Researcher: The starting design is a 92-residue minibinder against the small subunit of 3-isopropylmalate dehydratase from Bacillota. How does it sit?

Target: MNSKASVIFKDNIDTDILIPKNFLKTTKRTGFEDALFFPWRYDEDGKVIEDFELNKEENRENTILIVGENFGCGSSREHAAWALQDYGIRVVIAGSYSPIFYMNWINNLNLPIILNREDRMKLIEEARKGVEVVVNLADQSITCGDLTFNFEIEEAFKEKLLKGEDSIEEILTYIDDIEEYERTHKR

Starting binder: GRRRRRERLLRKLRLYFDEEFADRAAEYFEEVYDDDDDDDEAIDQLVGKAQIIEFMLENGVEVKRFENFIRKFGFSDEEIELVEEFVEALRR

Backbone model:
Amino acid sequence: MNSKASVIFKDNIDTDILIPKNFLKTTKRTGFEDALFFPWRYDEDGKVIEDFELNKEENRENTILIVGENFGCGSSREHAAWALQDYGIRVVIAGSYSPIFYMNWINNLNLPIILNREDRMKLIEEARKGVEVVVNLADQSITCGDLTFNFEIEEAFKEKLLKGEDSIEEILTYIDDIEEYERTHKR
Amino acid sequence: GRRRRRERLLRKLRLYFDEEFADRAAEYFEEVYDDDDDDDEAIDQLVGKAQIIEFMLENGVEVKRFENFIRKFGFSDEEIELVEEFVEALRR
């Protein structure tokens, strides 16, 4: 995976920040992208806070988020993982996670990377220059410019994510083929 | 006290797990956990730890790997030392 990284280098980003309780009243699985980080993305009048990392235009398509320690803490809700995923985040790089968020992130076929603070600070320095971050799950490596880091993941979880990645890529290929067929046969 | 905490923990565990797993998990955390704090946040953390153990079992993580994995998620040294016994008890 290649992406620029969004950086919110704060510890204890909890589930009330990731998805406020008022968004938990729906039974829908999707549509949570506007809920993600709601207290930090919008002011009291509902206006976008343009200086917030995820509100910046250059970061809109980033699939990698770098954060502090204890990410996803507080009351556990799978909706926090859904909000991140619906927004487009697929990889989180943190110092540590709450157990429930870690589980929910993997169960939704997303990659939780644990990287110590020193390495995260080096990575952040390069990422803030707009250097792309390359995450290779098979090799368990992160590269950014001349920097290379390795991360640990349980083999069972790695296999789960690799199988899920293959399935998603196969579906996207079919969608592209359908769109090409429709374009060539529509008049 | 401790009895009140065990009853609250067990009640919460039974919301997420079948009776056998919930009973074993309540015993596991009571046996190794010496904190008498029974606020909702402390109990929710224990439920989260139980969910991680079930998650590892569901994904086929080898029992010998449990200690290495849970060490990363704030399990105590006693919880880490006894996790294999807990998992083996579930197999009966």

Modeller: All structures and binding effects here come from computation, not experiment. On binder helix 3, Q51, I52 and F55 cover a target patch around P99, I100, M103 and F157. On helix 4, F69 meets target Y102 and F157, and R65 forms a salt bridge with target E154. Binder F73, in the following loop, rests against target P99 and Y102.

Researcher: Is it true that F55W+K72E would leave binding unaffected?

Modeller: No, predicted binding drops sharply. F55 normally lies against target M103, I106, N107 and F157, and K72 against I114. The mutant has no reliable placement, so crowding by tryptophan and the charge reversal are both possible causes.

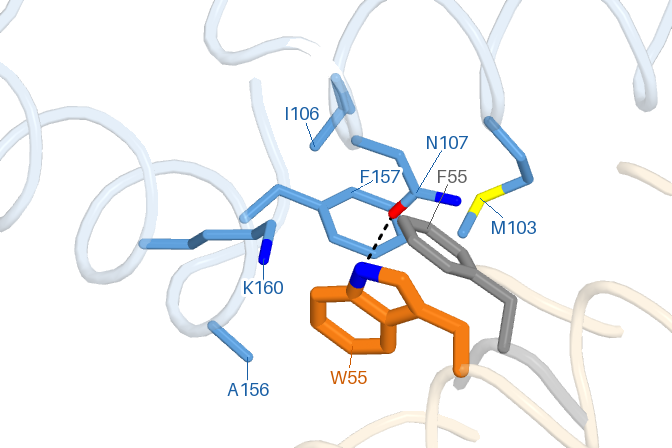
F55W near target M103 and F157, with the old side chain gray, the new one orange and target residues blue. Here and below, any dashes link polar atoms that lie close in one sampled model; the text goes by what most predictions agree on, which may be fewer bonds.

Researcher: Any binding benefit from D44S+R65V?

Modeller: None, it's a predicted liability, and the pose becomes uncertain. D44 has no stable contact here, but valine cannot replace R65's salt bridge to target E154, which may explain the loss.

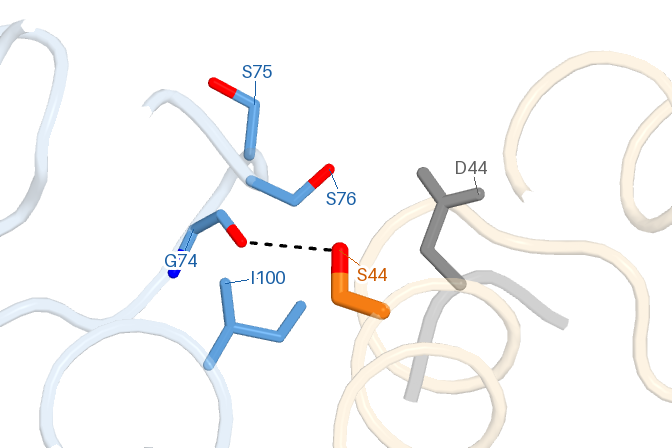
D44S beside target G74, S75 and S76.

Researcher: What would you expect from R5Y+I52M?

Modeller: Expect much stronger binding. Position 5 stays off the interface, while M52 keeps isoleucine's contacts with target P99 and M103 and adds Y102, plausibly through its longer, flexible chain. The pose shifts: binder E41 meets target G74 and S75, D44 hydrogen-bonds to the S76 backbone, and F55 now lies against A156, F157 and K160. Some contacts go, including binder Q51 with target I100. Neither substitution is isolated, but together they give the new parent sequence.

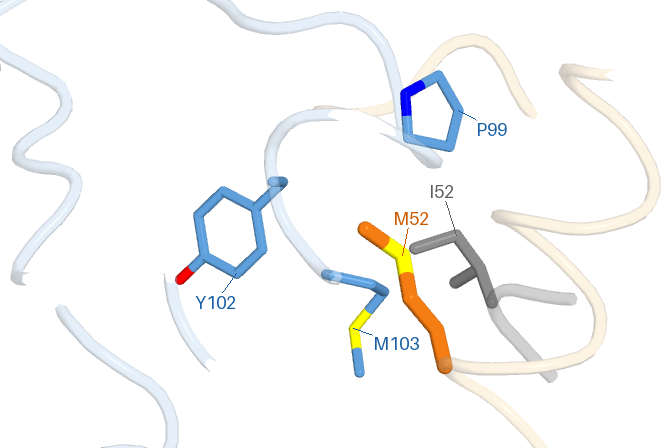
I52M with target P99, Y102 and M103.

Researcher: Say we engineer F55V+F73M into that. Gain, loss or no real change?

Modeller: A predicted loss. V55 keeps only target F157, and M73 keeps Y102 but loses P99 and I114. The broad aromatic rings seem to cover these surfaces better.

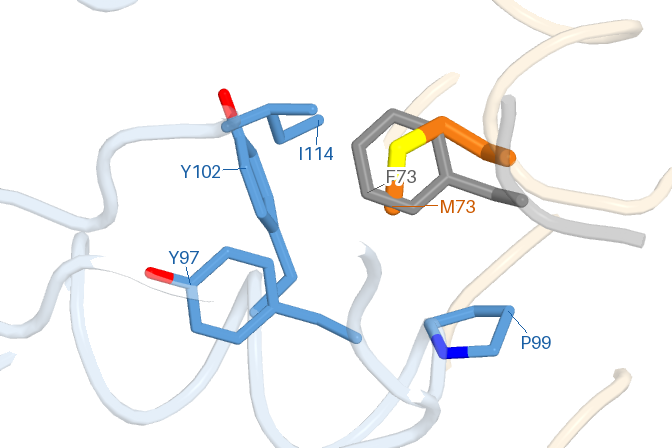
F73M near target P99, Y102 and I114.

Researcher: Would Q45V+F73Y hurt the binder's grip?

Modeller: Yes, it is predicted to weaken greatly, with no dependable pose. Valine cannot make Q45's hydrogen bond to the target G74 backbone, and tyrosine may push a hydroxyl into F73's nonpolar site.

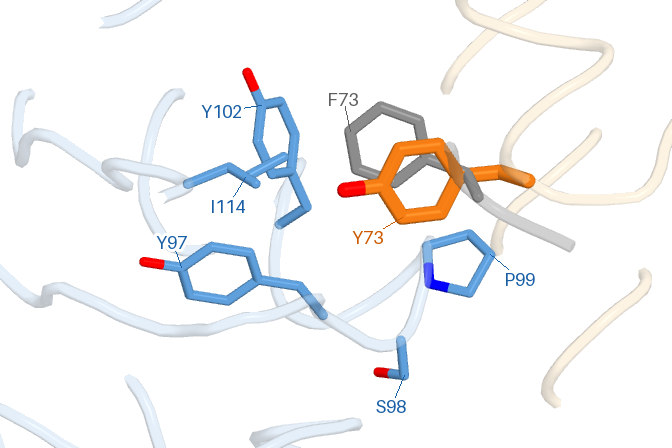
F73Y near target P99, Y102 and I114.

Researcher: Would E41S+N59W leave binding as it is?

Modeller: No, computed binding falls steeply and the placement is unresolved. Serine may be too short for E41's contacts with target G74 and S75, and tryptophan too large where N59 meets A156.

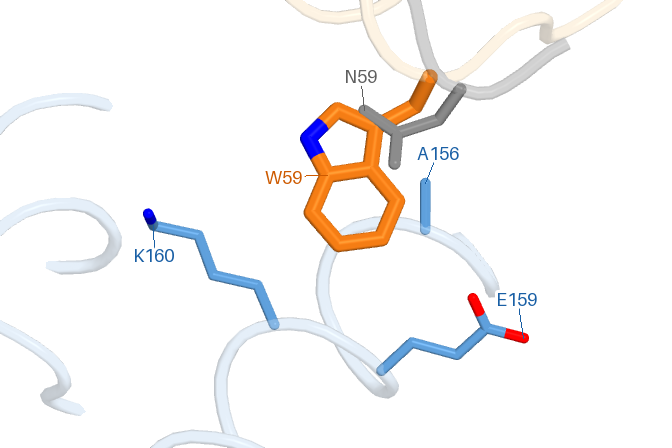
N59W beside target A156, E159 and K160.

Researcher: Does M52W+F73K offer any benefit?

Modeller: None, it's a large predicted liability, without a credible pose. Both original residues contact target P99 and Y102, a patch that probably tolerates extra bulk or a buried charge poorly.

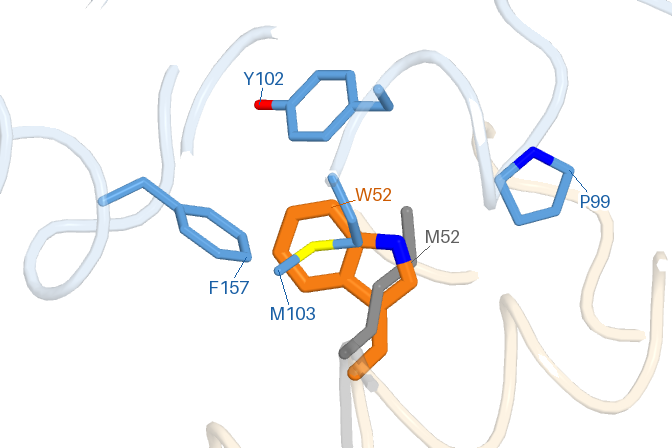
M52W laid onto the parent's pose, with target P99, Y102, M103 and F157.

Researcher: What should I expect from E67K+K72Q?

Modeller: Stronger binding, probably. Position 67 makes no lasting contact either way. Q72 still lies against target I114 but gives up the salt bridge that K72 makes with E152 in the parent, so the contacts don't explain the gain. Both substitutions join the parent sequence.

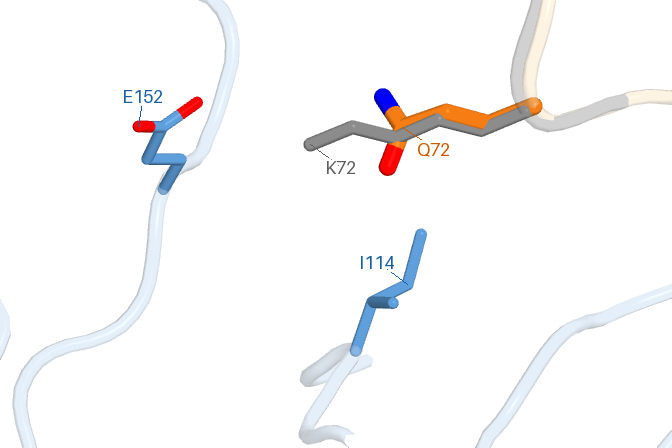
K72Q with target I114 and E152.

Researcher: Say we add E41F+V47M. Gain, loss or neither?

Modeller: A large predicted loss. F41 leaves target G74 and S75, and M47 loses valine's contact with I100. The binder shifts, and its D44 and Q45 lose their hydrogen bonds to the target backbone, suggesting that this end of helix 3 holds as a unit.

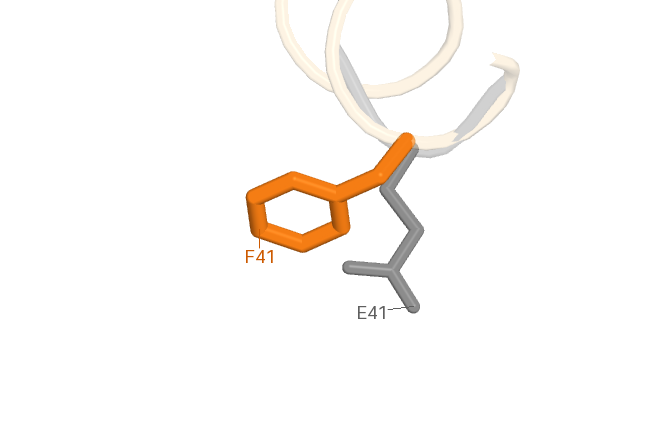
E41F, with the old binder laid onto the new pose and no target residue near enough to draw.

Researcher: Would D44W+F55M hurt the grip?

Modeller: Yes, severely, in the prediction. W44 still touches target S75 and S76 but lacks aspartate's hydrogen bond to the S76 backbone. M55 trades target A156 for M103. Mere contact may not replace a polar bond or a flat ring.

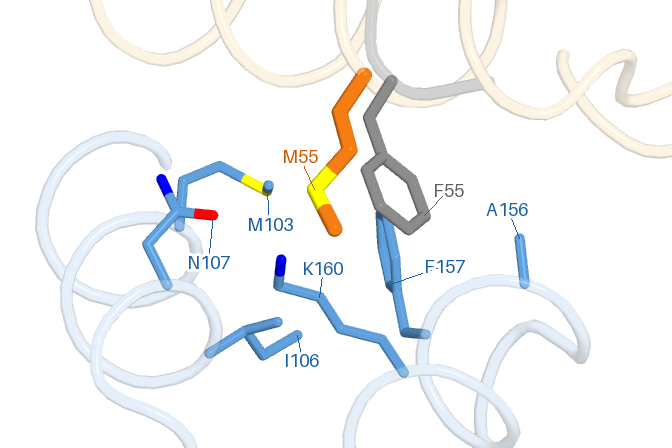
F55M near target M103, A156, F157 and K160.

Researcher: Is binding indifferent to E41Y+F73I?

Modeller: No, modelled binding drops a long way. Y41 hydrogen-bonds to target N70 and touches C73 and G74, but leaves S75. I73 loses target I114, and binder D44 and Q45 loosen their packing. The new bond apparently cannot compensate.

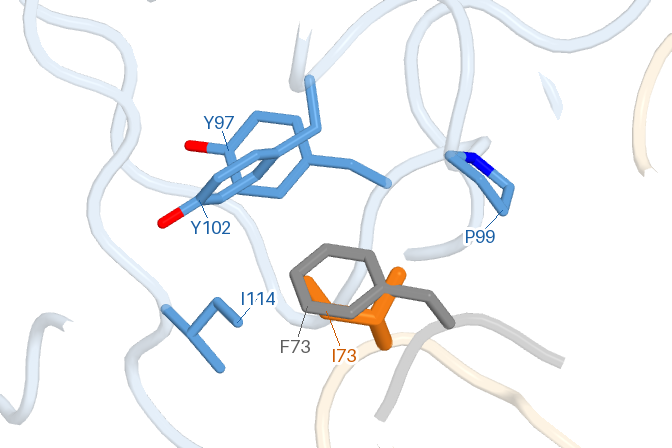
F73I near target P99, Y102 and I114.

Researcher: Anything to gain from M52G+F55I?

Modeller: No, it's a major predicted liability, with no settled pose. Glycine removes the side chain covering target P99, Y102 and M103 and may destabilize the helix, while isoleucine removes the ring against F157.

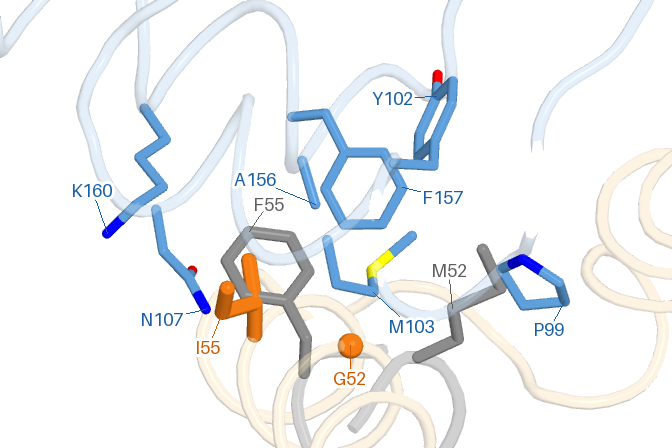
M52G+F55I near target P99, Y102, M103 and F157.

Researcher: What would A22V+N59A do?

Modeller: Expect weaker binding. Position 22 stays away from the target, and A59 only grazes target A156, which asparagine rests against. Binder Q45 and V47 also lose contacts with target P99 and I100, so the effect may extend along the helix.

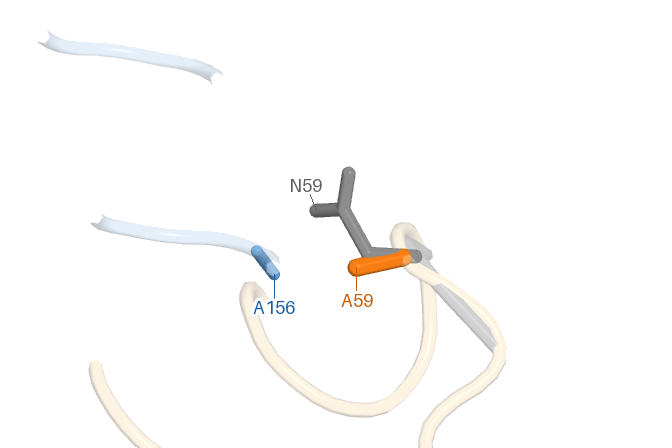
N59A beside target A156, with the old binder laid onto the new pose.

Researcher: And F55Y+R65L: gain, loss or no real change?

Modeller: A large computed loss. Y55 keeps the contacts with target A156, F157 and K160, whereas L65 loses the E154 salt bridge. That echoes the R65V mutant, although the tyrosine's hydroxyl could also contribute.

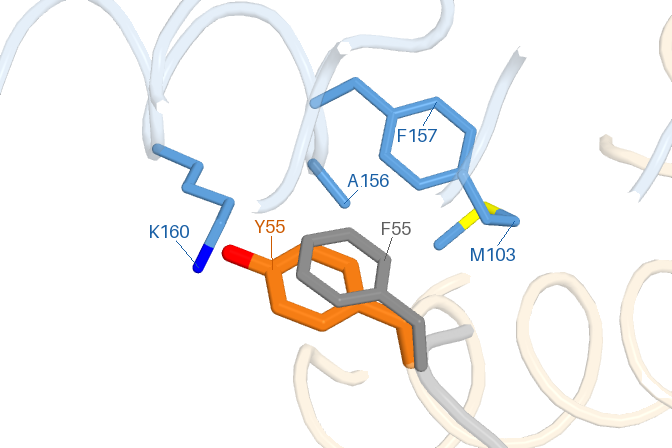
F55Y with target M103, A156, F157 and K160.

Researcher: Would E41H+G48Y weaken the hold?

Modeller: Yes, greatly, by prediction, and no clear pose emerges. G48 just brushes target P99, I100 and M103, probably leaving little room for tyrosine. Histidine may also disturb E41's fit against target G74 and S75.

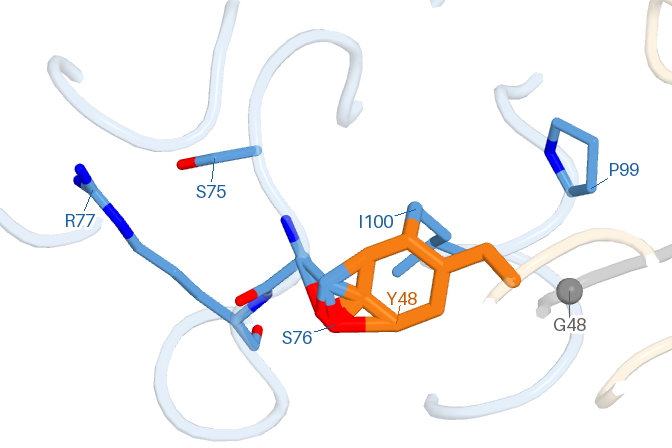
G48Y near target S76, P99 and I100.

Researcher: Would K49S+M56V leave binding unchanged?

Modeller: No, predicted binding falls heavily and the pose is in doubt. K49 lies against target P99 and M56 against E154. The shorter replacements may not reach, and both favor helices less.

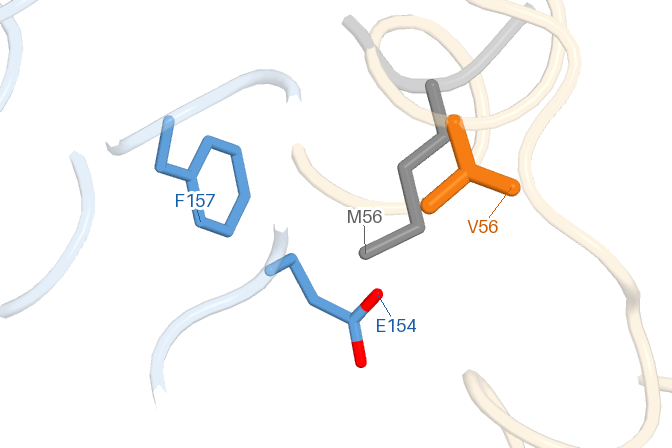
M56V near target E154 and F157.

Researcher: Any benefit from F66I+E81R?

Modeller: Yes, a predicted benefit, and this becomes the parent sequence. Neither position, on helices 4 and 5, holds a target contact before or after, and binder Q45 loses its contact with target P99. The contacts leave this gain unexplained.

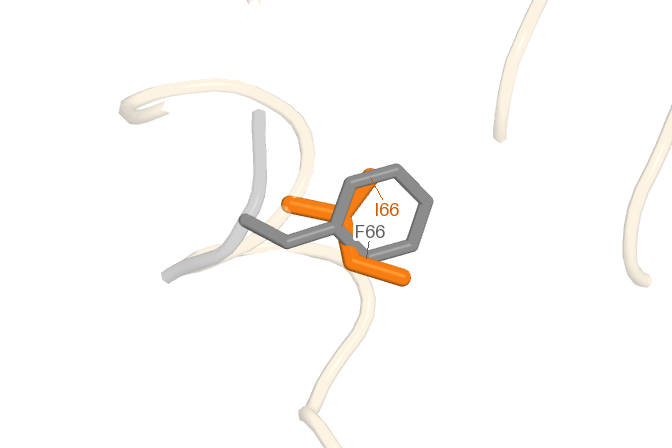
F66I, with no target residue near enough to draw.

Researcher: Which design comes out best overall?

Modeller: The one carrying R5Y+I52M+F66I+E67K+K72Q+E81R. It is predicted to bind far better than the start, with a confidently modelled interface.

Final binder: GRRRYRERLLRKLRLYFDEEFADRAAEYFEEVYDDDDDDDEAIDQLVGKAQMIEFMLENGVEVKRIKNFIRQFGFSDEEIRLVEEFVEALRR

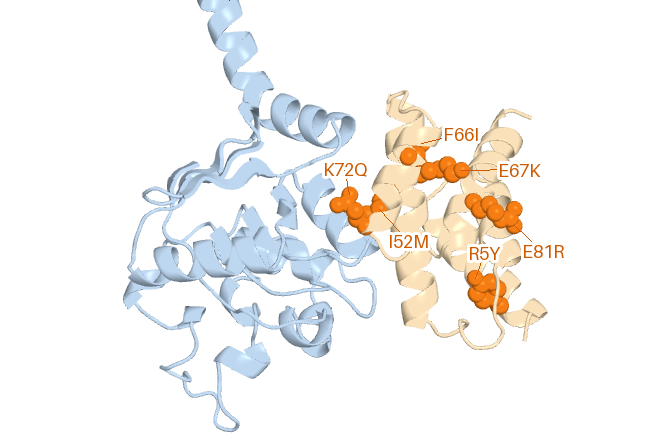
The final complex, with the target pale blue, the binder pale orange and side chains that differ from the start as orange spheres.

Researcher: So what does this target want from a binder?

Modeller: The predictions favor a nonpolar center: flexible M52 against target P99, Y102 and M103, with phenylalanines at binder positions 55, 69 and 73 covering target F157, Y102 and I114. At one edge, they favor polar E41, D44 and Q45 along the target's G74 to S76 loop, the latter two hydrogen-bonding to its backbone. At the other, they favor R65 paired with target E154. Neutral glutamine serves at binder position 72.

They disfavor bulk at binder positions 48 and 52, shortening K49 or M56, replacing F55 or F73, and losing the polar anchors. Because the substitutions come in pairs, each preference for a single position remains an inference.